Side-chain substitutions in a minibinder against a Nocardiopsis SRPBCC family protein

The target was an SRPBCC family protein from Nocardiopsis, possibly a single domain of it.

Target sequence: MIHNVHERVVAGTADEVWALLARLGSDDDPVWPKAGGITFRIPEGLRPGAPVLHGPMRYTVDEVEPGRRLSFHPPASRRSPLHRATHGFDLTPAGDGTRVRHTFTARGLRLHLMWALFLGRKHDTTLEALLDAVERGVATV

Starting binder sequence: MARRRGRLDPSTPAGRRELRRLRREARRLVKHLRGLDEDDVDLIFDFARRYGSDVPAEAIVDELERAVRAQ

Modelled complex:
């Protein structure tokens, strides 16, 4: 089983962090890395059940709790490498700031091979860049 | 640490031929694995091409060989 965590304490309130995360996948997305090649779009907007277009992957938004949690369903297709993968963001208080935590949990031999070969490093790079953007975004307000 | 070959160049005919050979070998290997099939091999190669720019195609075959030996 893969269990991967990226987190950062940022100098902003949960509402300020959420203002950035709520724009994830939008036309003016302030946090998804522009470099790195995999696109992330939520064209209908951030709401439960909304389609997510993540590179070639297709899945849906799960939980949307403003200032607290954003999560995603696994893809419905058993052919997807993410079929048994869950992931999301949690926001918790940390002193005067906010802890932003992304958790990715997954099962399956196919995904474990891809993770070891390249997806793990790609995921790590992407999530750290996303957390950098969140940290910069709260610092400018 | 094993000596590392550079990436095969898919822009050249020789590079494309070798990539096709490696994919065929991977498809042969996967027949000996439980829980994977040839469509999974195609998915792995397609993802690696698009998103795994620093992964040699030989590494995919090597990992499948290791998985076959380990089961």

All structures and outcomes described here were computed, and none was measured.

The first mutant was F47L+E63Q. The binder's F47, in helix 2, lay against target P56, P81, M114 and F118, and its E63, in helix 3, against target L117. The pair was predicted to make a looser binder than the starting design. Q63 still met L117, but L47 kept only M114 and F118, suggesting that leucine was too short to reach the target's prolines.

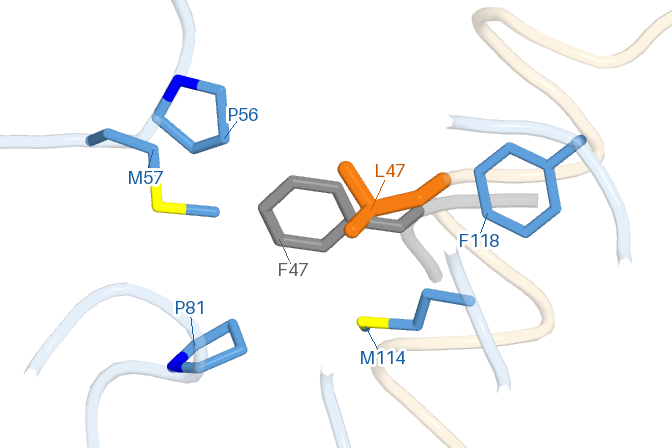
F47L beside target P56, P81, M114 and F118, with the old side chain gray, the new one orange and target residues blue. In every panel, a dashed line is a polar contact in that particular model; the text follows the consensus of the predictions, so the two can differ.

L36A+F47W changed the same phenylalanine along with loop residue L36, which rested on target L109 and R110. This was likely a poorer binder than the starting design. No reliable pose emerged; alanine may have given up useful nonpolar surface, or tryptophan may have been too bulky.

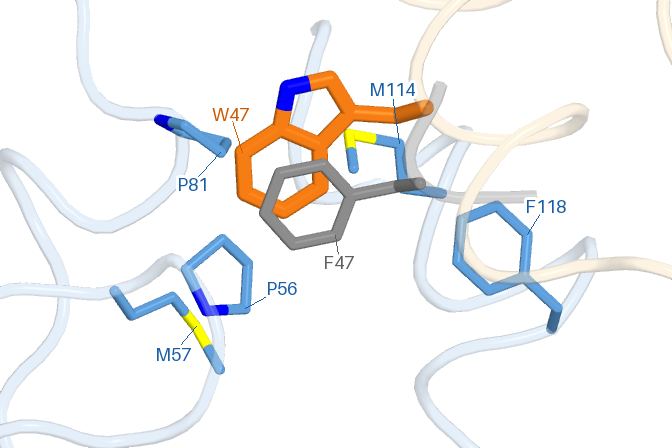
F47W near target P56, P81, M114 and F118.

L36I+Y51P combined another change at that leucine with replacement of helix 2 residue Y51, which contacted target I38 and P56. Predicted affinity was far lower than at the start, and the binder could not be placed with confidence. Proline removes the aromatic ring and a backbone hydrogen-bond donor, so it may have disturbed both packing and helix.

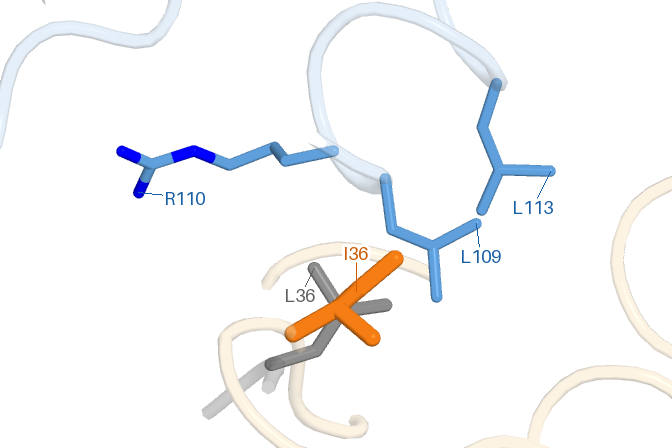
L36I near target L109, R110 and L113.

A48F+A59F enlarged two alanines: A48 in helix 2 sat against target F118, while A59 in helix 3 only grazed target L117. The mutant was predicted to be far worse than the starting design. Its pose was uncertain, but a ring at the already packed position 48 could have caused crowding.

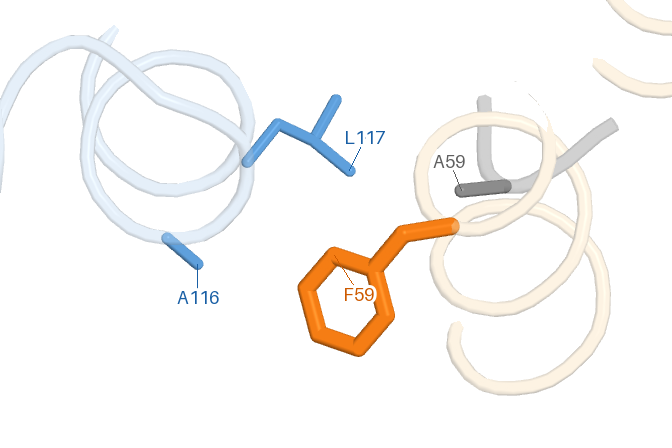
A59F near target A116 and L117.

In D40E+R50M+G52W, the replaced D40 of helix 2 had formed a salt bridge with target R110, while R50 and G52 had brushed target P56 and F118, respectively. With these substitutions, the binder's hold was expected to loosen greatly. No dependable complex resulted. A longer acid might misalign the salt bridge, and tryptophan might strain the glycine-containing loop.

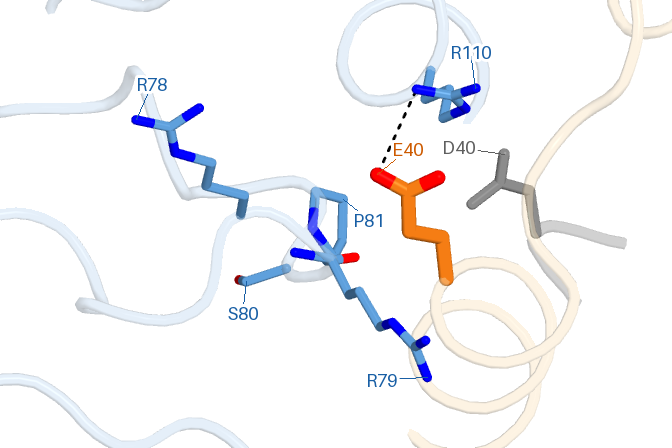
D40E near target R79, P81 and R110.

Y51F+S53V removed the hydroxyl from the ring lying on target I38 and P56 and replaced a loop serine that had no consistent partner. It likely made a tighter binder than the starting design and became the best design so far. F51 added target M57, F118 and L119, while V53 met F118 and K122. Binder L33 gained target L109 and binder R50 settled on target P56, although binder I44 lost M114 and binder F47 lost F118. Exchanging hydroxyl-bearing side chains for nonpolar ones plausibly suited this hydrophobic patch, though their contributions were not separated.

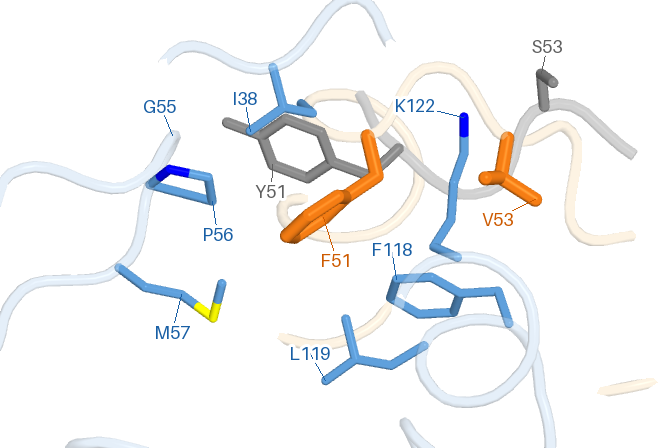
Y51F+S53V among target I38, P56, M57, F118, L119 and K122.

On that background, L43M+V55I altered L43 in helix 2, which touched target P81 and R110, and loop residue V55, which touched target L117 and F118. It was likely a poorer binder than the best design so far. Both new residues kept the same partners, while binder L33 lost target L109. The altered shapes may have shifted the binder, but the contacts offered little explanation.

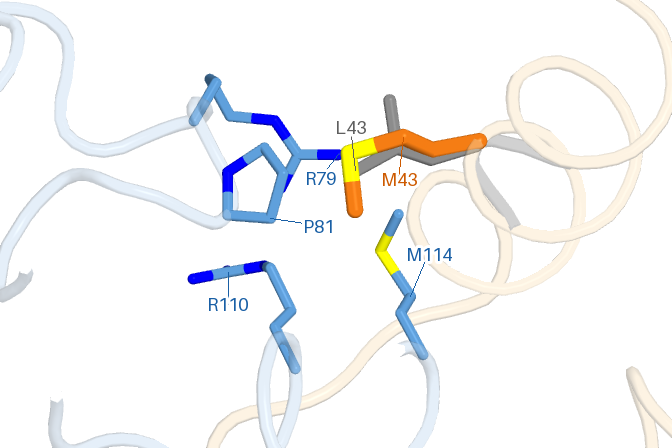
L43M near target R79, P81, R110 and M114.

G35W+F47Y+A48Y replaced a loop glycine that skimmed target R110, the ring on target P56, P81 and M114, and the alanine against target F118. Modelled affinity fell far below that of the best design so far, and no trustworthy pose was found. As with A48F, crowding at position 48 was a possible cause, as was the bulk introduced at 35.

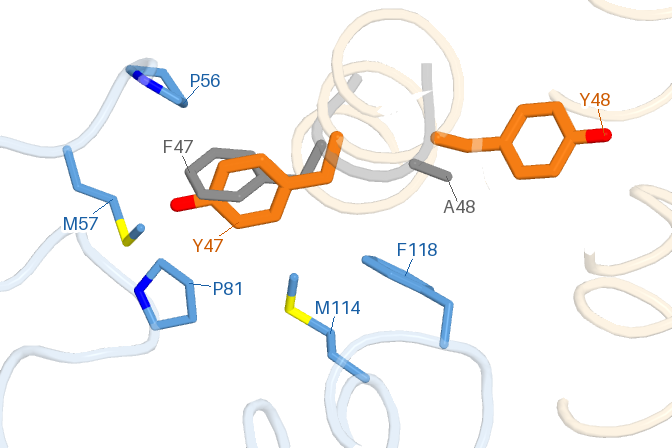
F47Y+A48Y near target P56, P81, M114 and F118.

L36K+R50A+A67Q changed the binder's partners for target L109 and R110 (L36) and for target P56 (R50), plus a helix 3 alanine lightly touching target L109 and L113. The prediction was far worse than for the best design so far. The binding geometry was unresolved, but lysine would put positive charge beside R110, and alanine would shorten the reach toward P56.

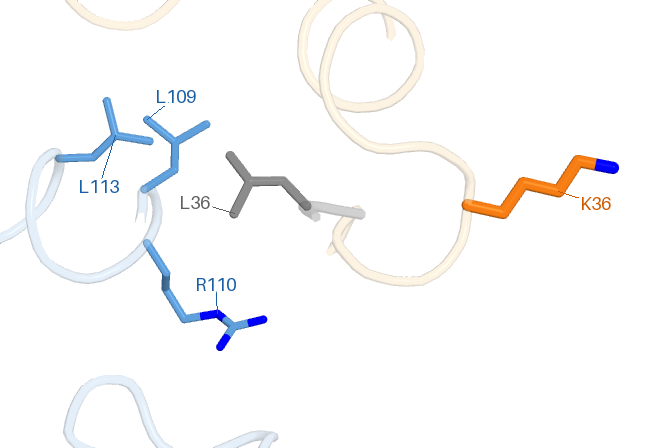
L36K, laid onto the earlier design's pose, near target L109, R110 and L113.

L43F+F47Y altered neighboring turns of helix 2, where L43 met target P81 and R110, and F47 met target P56, P81 and M114. With both present, the hold was predicted to loosen relative to the best design so far. Yet F43 added M114, Y47 retained the old partners, and binder I44 gained target R110. These contacts did not account for the decline.

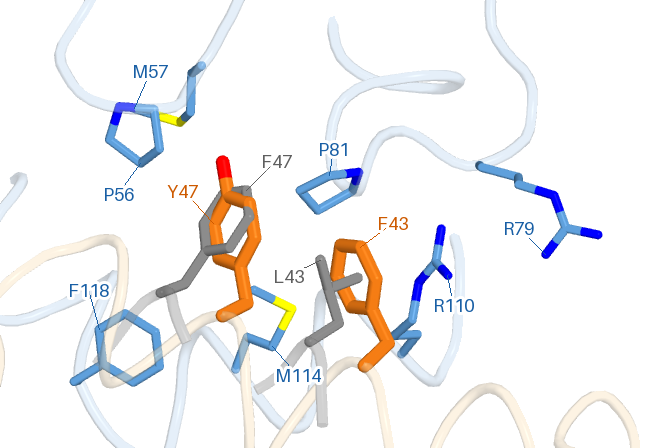
L43F+F47Y among target P56, P81, R110 and M114.

R23M+L43F+F47Y repeated that pair and also replaced R23, a helix 1 residue without lasting target contact. It likely made a far tighter binder than the best design so far, and all three substitutions were carried forward. F43 again added target M114, Y47 now also reached target M57, and binder I44 regained M114, while binder V53 lost target K122. R23M alone distinguished this mutant from the preceding one, yet M23 made no steady contact either. Its effect was presumably indirect, perhaps through the binder's fold or charge, and was seen only alongside the aromatic pair.

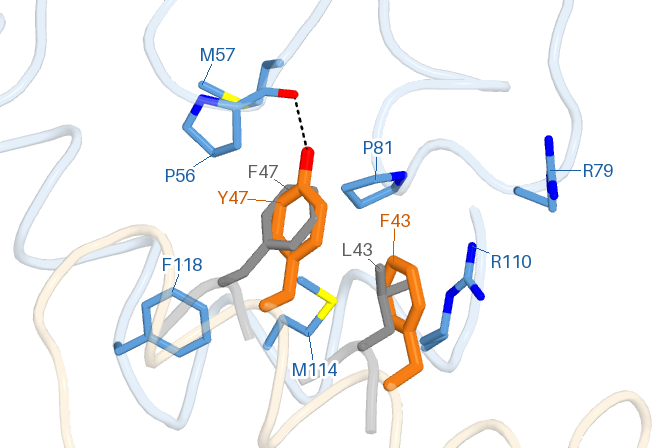
L43F+F47Y near target P56, M57, P81, R110 and M114.

L36I+A48G reshaped the leucine on target L109 and R110 and removed the methyl group against target F118. The result was likely a poorer binder than the best design so far. I36 retained only L109, and G48 made just marginal contact with F118. Both losses suggested looser packing, and glycine may also have destabilized helix 2.

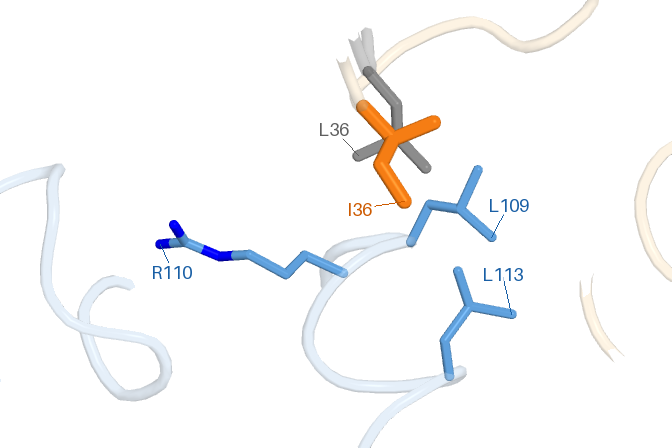
L36I beside target L109, R110 and L113.

I60T+E63R changed two helix 3 residues that both lay against target L117. Computed affinity was far lower than for the best design so far, with no well-defined pose. Threonine would offer the leucine less nonpolar surface, while arginine would reverse a charge near a target helix already rich in basic residues.

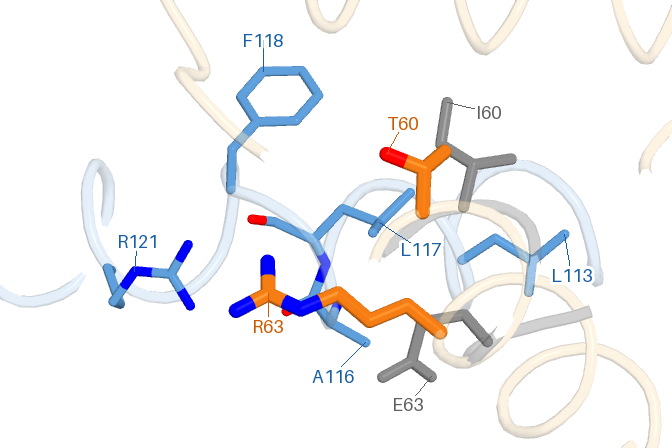
I60T+E63R, laid onto the earlier design's pose, near target L113, A116, L117 and R121.

L36M+I60K again replaced the leucine on target L109 and R110 and the isoleucine on target L117. It was predicted to be far worse than the best design so far, and its placement was unreliable. Lysine at a hydrophobic contact was a plausible cause, although methionine may also have fitted less well than leucine.

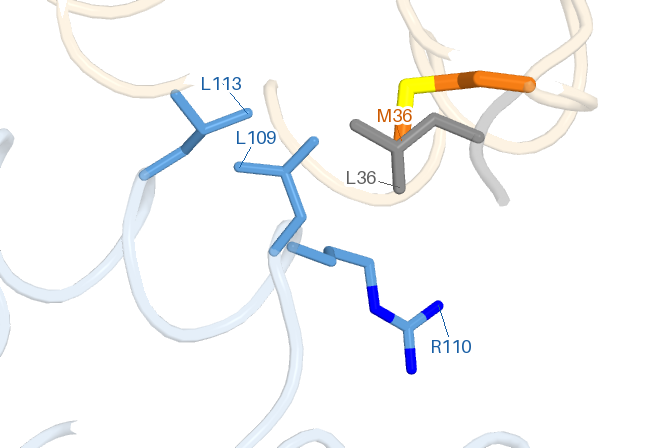
L36M, laid onto the earlier design's pose, near target L109, R110 and L113.

I44R+L64M replaced I44, by then nestled against target R110, L113 and M114, and helix 3 residue L64, which touched target L113. With this pair, the hold was expected to be much weaker than in the best design so far. No convincing complex formed in the prediction, possibly because arginine brought positive charge into a largely nonpolar site beside R110.

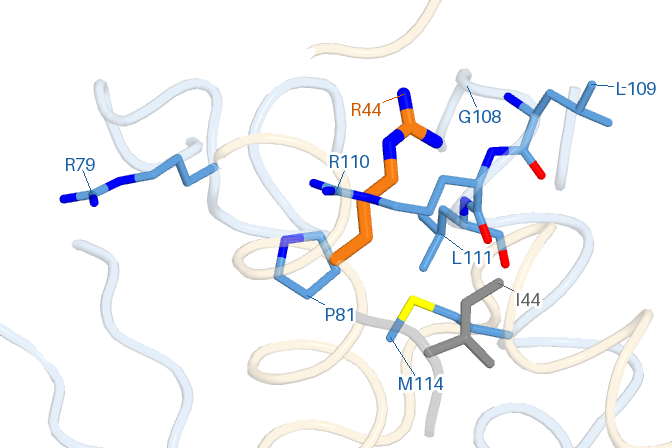
I44R, laid onto the earlier design's pose, near target L109, R110 and M114.

Y47I+A48I replaced the tyrosine spanning target P56, M57, P81 and M114 and the alanine against target F118. It likely made a far looser binder than the best design so far. The pose remained uncertain, but the result agreed with a need for aromatic reach at 47 and little bulk at 48.

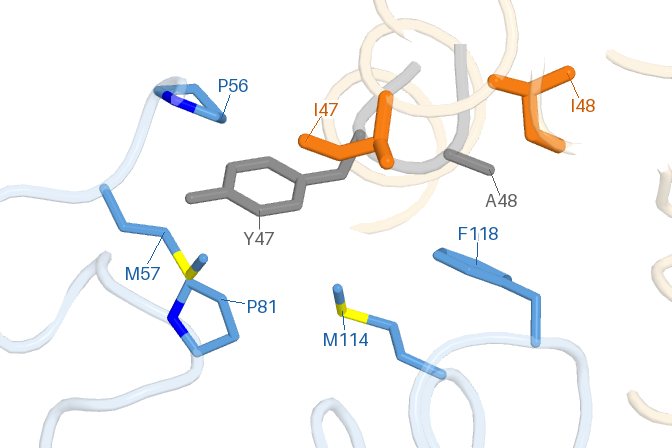
Y47I+A48I near target P56, M57, P81, M114 and F118.

A59L+L64F enlarged two helix 3 residues, the alanine grazing target L117 and the leucine on target L113. This was likely a better binder than the best design so far, and it took that place. L59 only brushed target A116, L117 and R121, while F64 stayed on L113. Binder V53 regained target K122 and the binder's own P56 met target R121, whereas binder F51 lost F118 and binder I60 lost L117. The larger side chains may have reseated the binder along the target helix, but neither was tested alone.

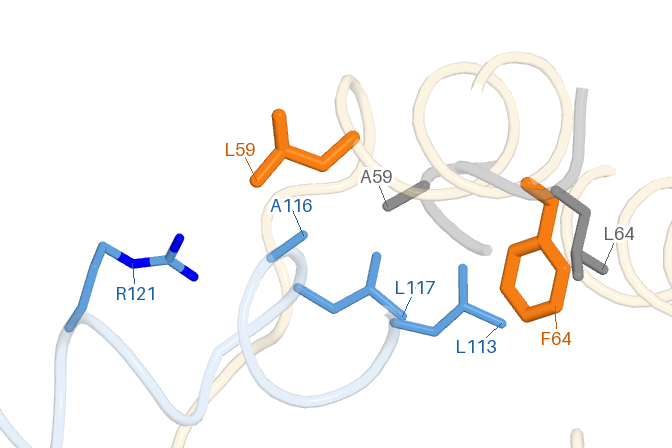
A59L+L64F beside target L113, A116, L117 and R121.

D40Q+Y47V+D54Q replaced the aspartate paired with target R110, the tyrosine over target P56, M57, P81 and M114, and a loop aspartate now only just touching target R121. Predicted affinity was far lower than for the best design so far, and no reliable pose was obtained. Loss of the salt bridge, of the ring, or of both could explain this.

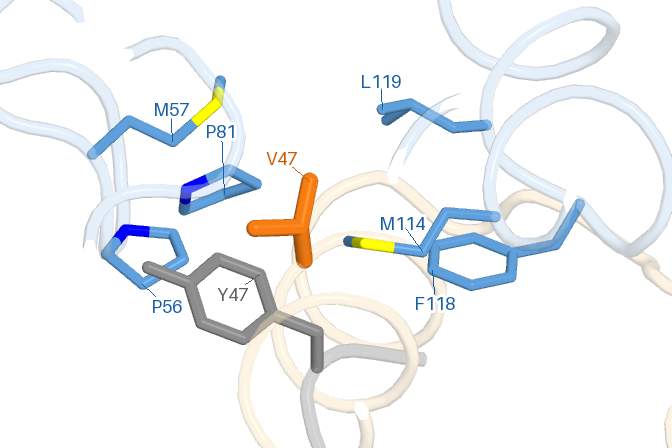
Y47V, laid onto the earlier design's pose, near target P56, M57, P81 and M114.

The best design overall carried R23M+L43F+F47Y+Y51F+S53V+A59L+L64F. It was predicted to bind far better than the starting design, with a confidently modelled interface.

Final binder sequence: MARRRGRLDPSTPAGRRELRRLMREARRLVKHLRGLDEDDVDFIFDYARRFGVDVPAELIVDEFERAVRAQ

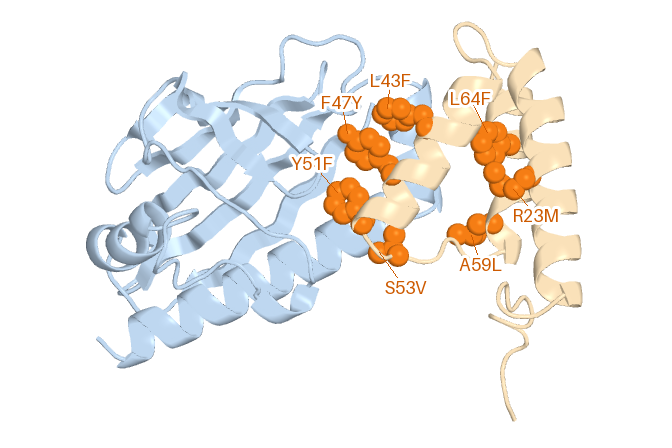
The final complex, with the target pale blue, the binder pale orange and side chains differing from the start as orange spheres.

The predictions favored a mostly hydrophobic binder face covering the target helix around L109 to L117 and the adjoining loops. Binder helix 2 carried much of it, with aromatic F43 and Y47 over target P81 and M114, nonpolar I44 against target L113 and M114, and F51 reaching target I38, P56, M57 and L119. The rings at 43 and 47 were favored only together with M23, away from the interface. Target F118 was best met by a small alanine at binder position 48 and valines at 53 and 55. Binder L33 and L36 covered target L109, and D40 supplied the salt bridge to target R110. In helix 3, the predictions favored L59 with F64, the latter against target L113, while retaining I60 and E63.

Because substitutions were tested in combination, the cautions were tentative. The predictions argued against replacing binder L36 or D40, putting an aliphatic residue or tryptophan at 47, enlarging A48 or reducing it to glycine, and placing proline at 51. They also disfavored positive charge at binder positions 36, 44, 60 and 63, which faced a target surface combining hydrophobic and basic side chains.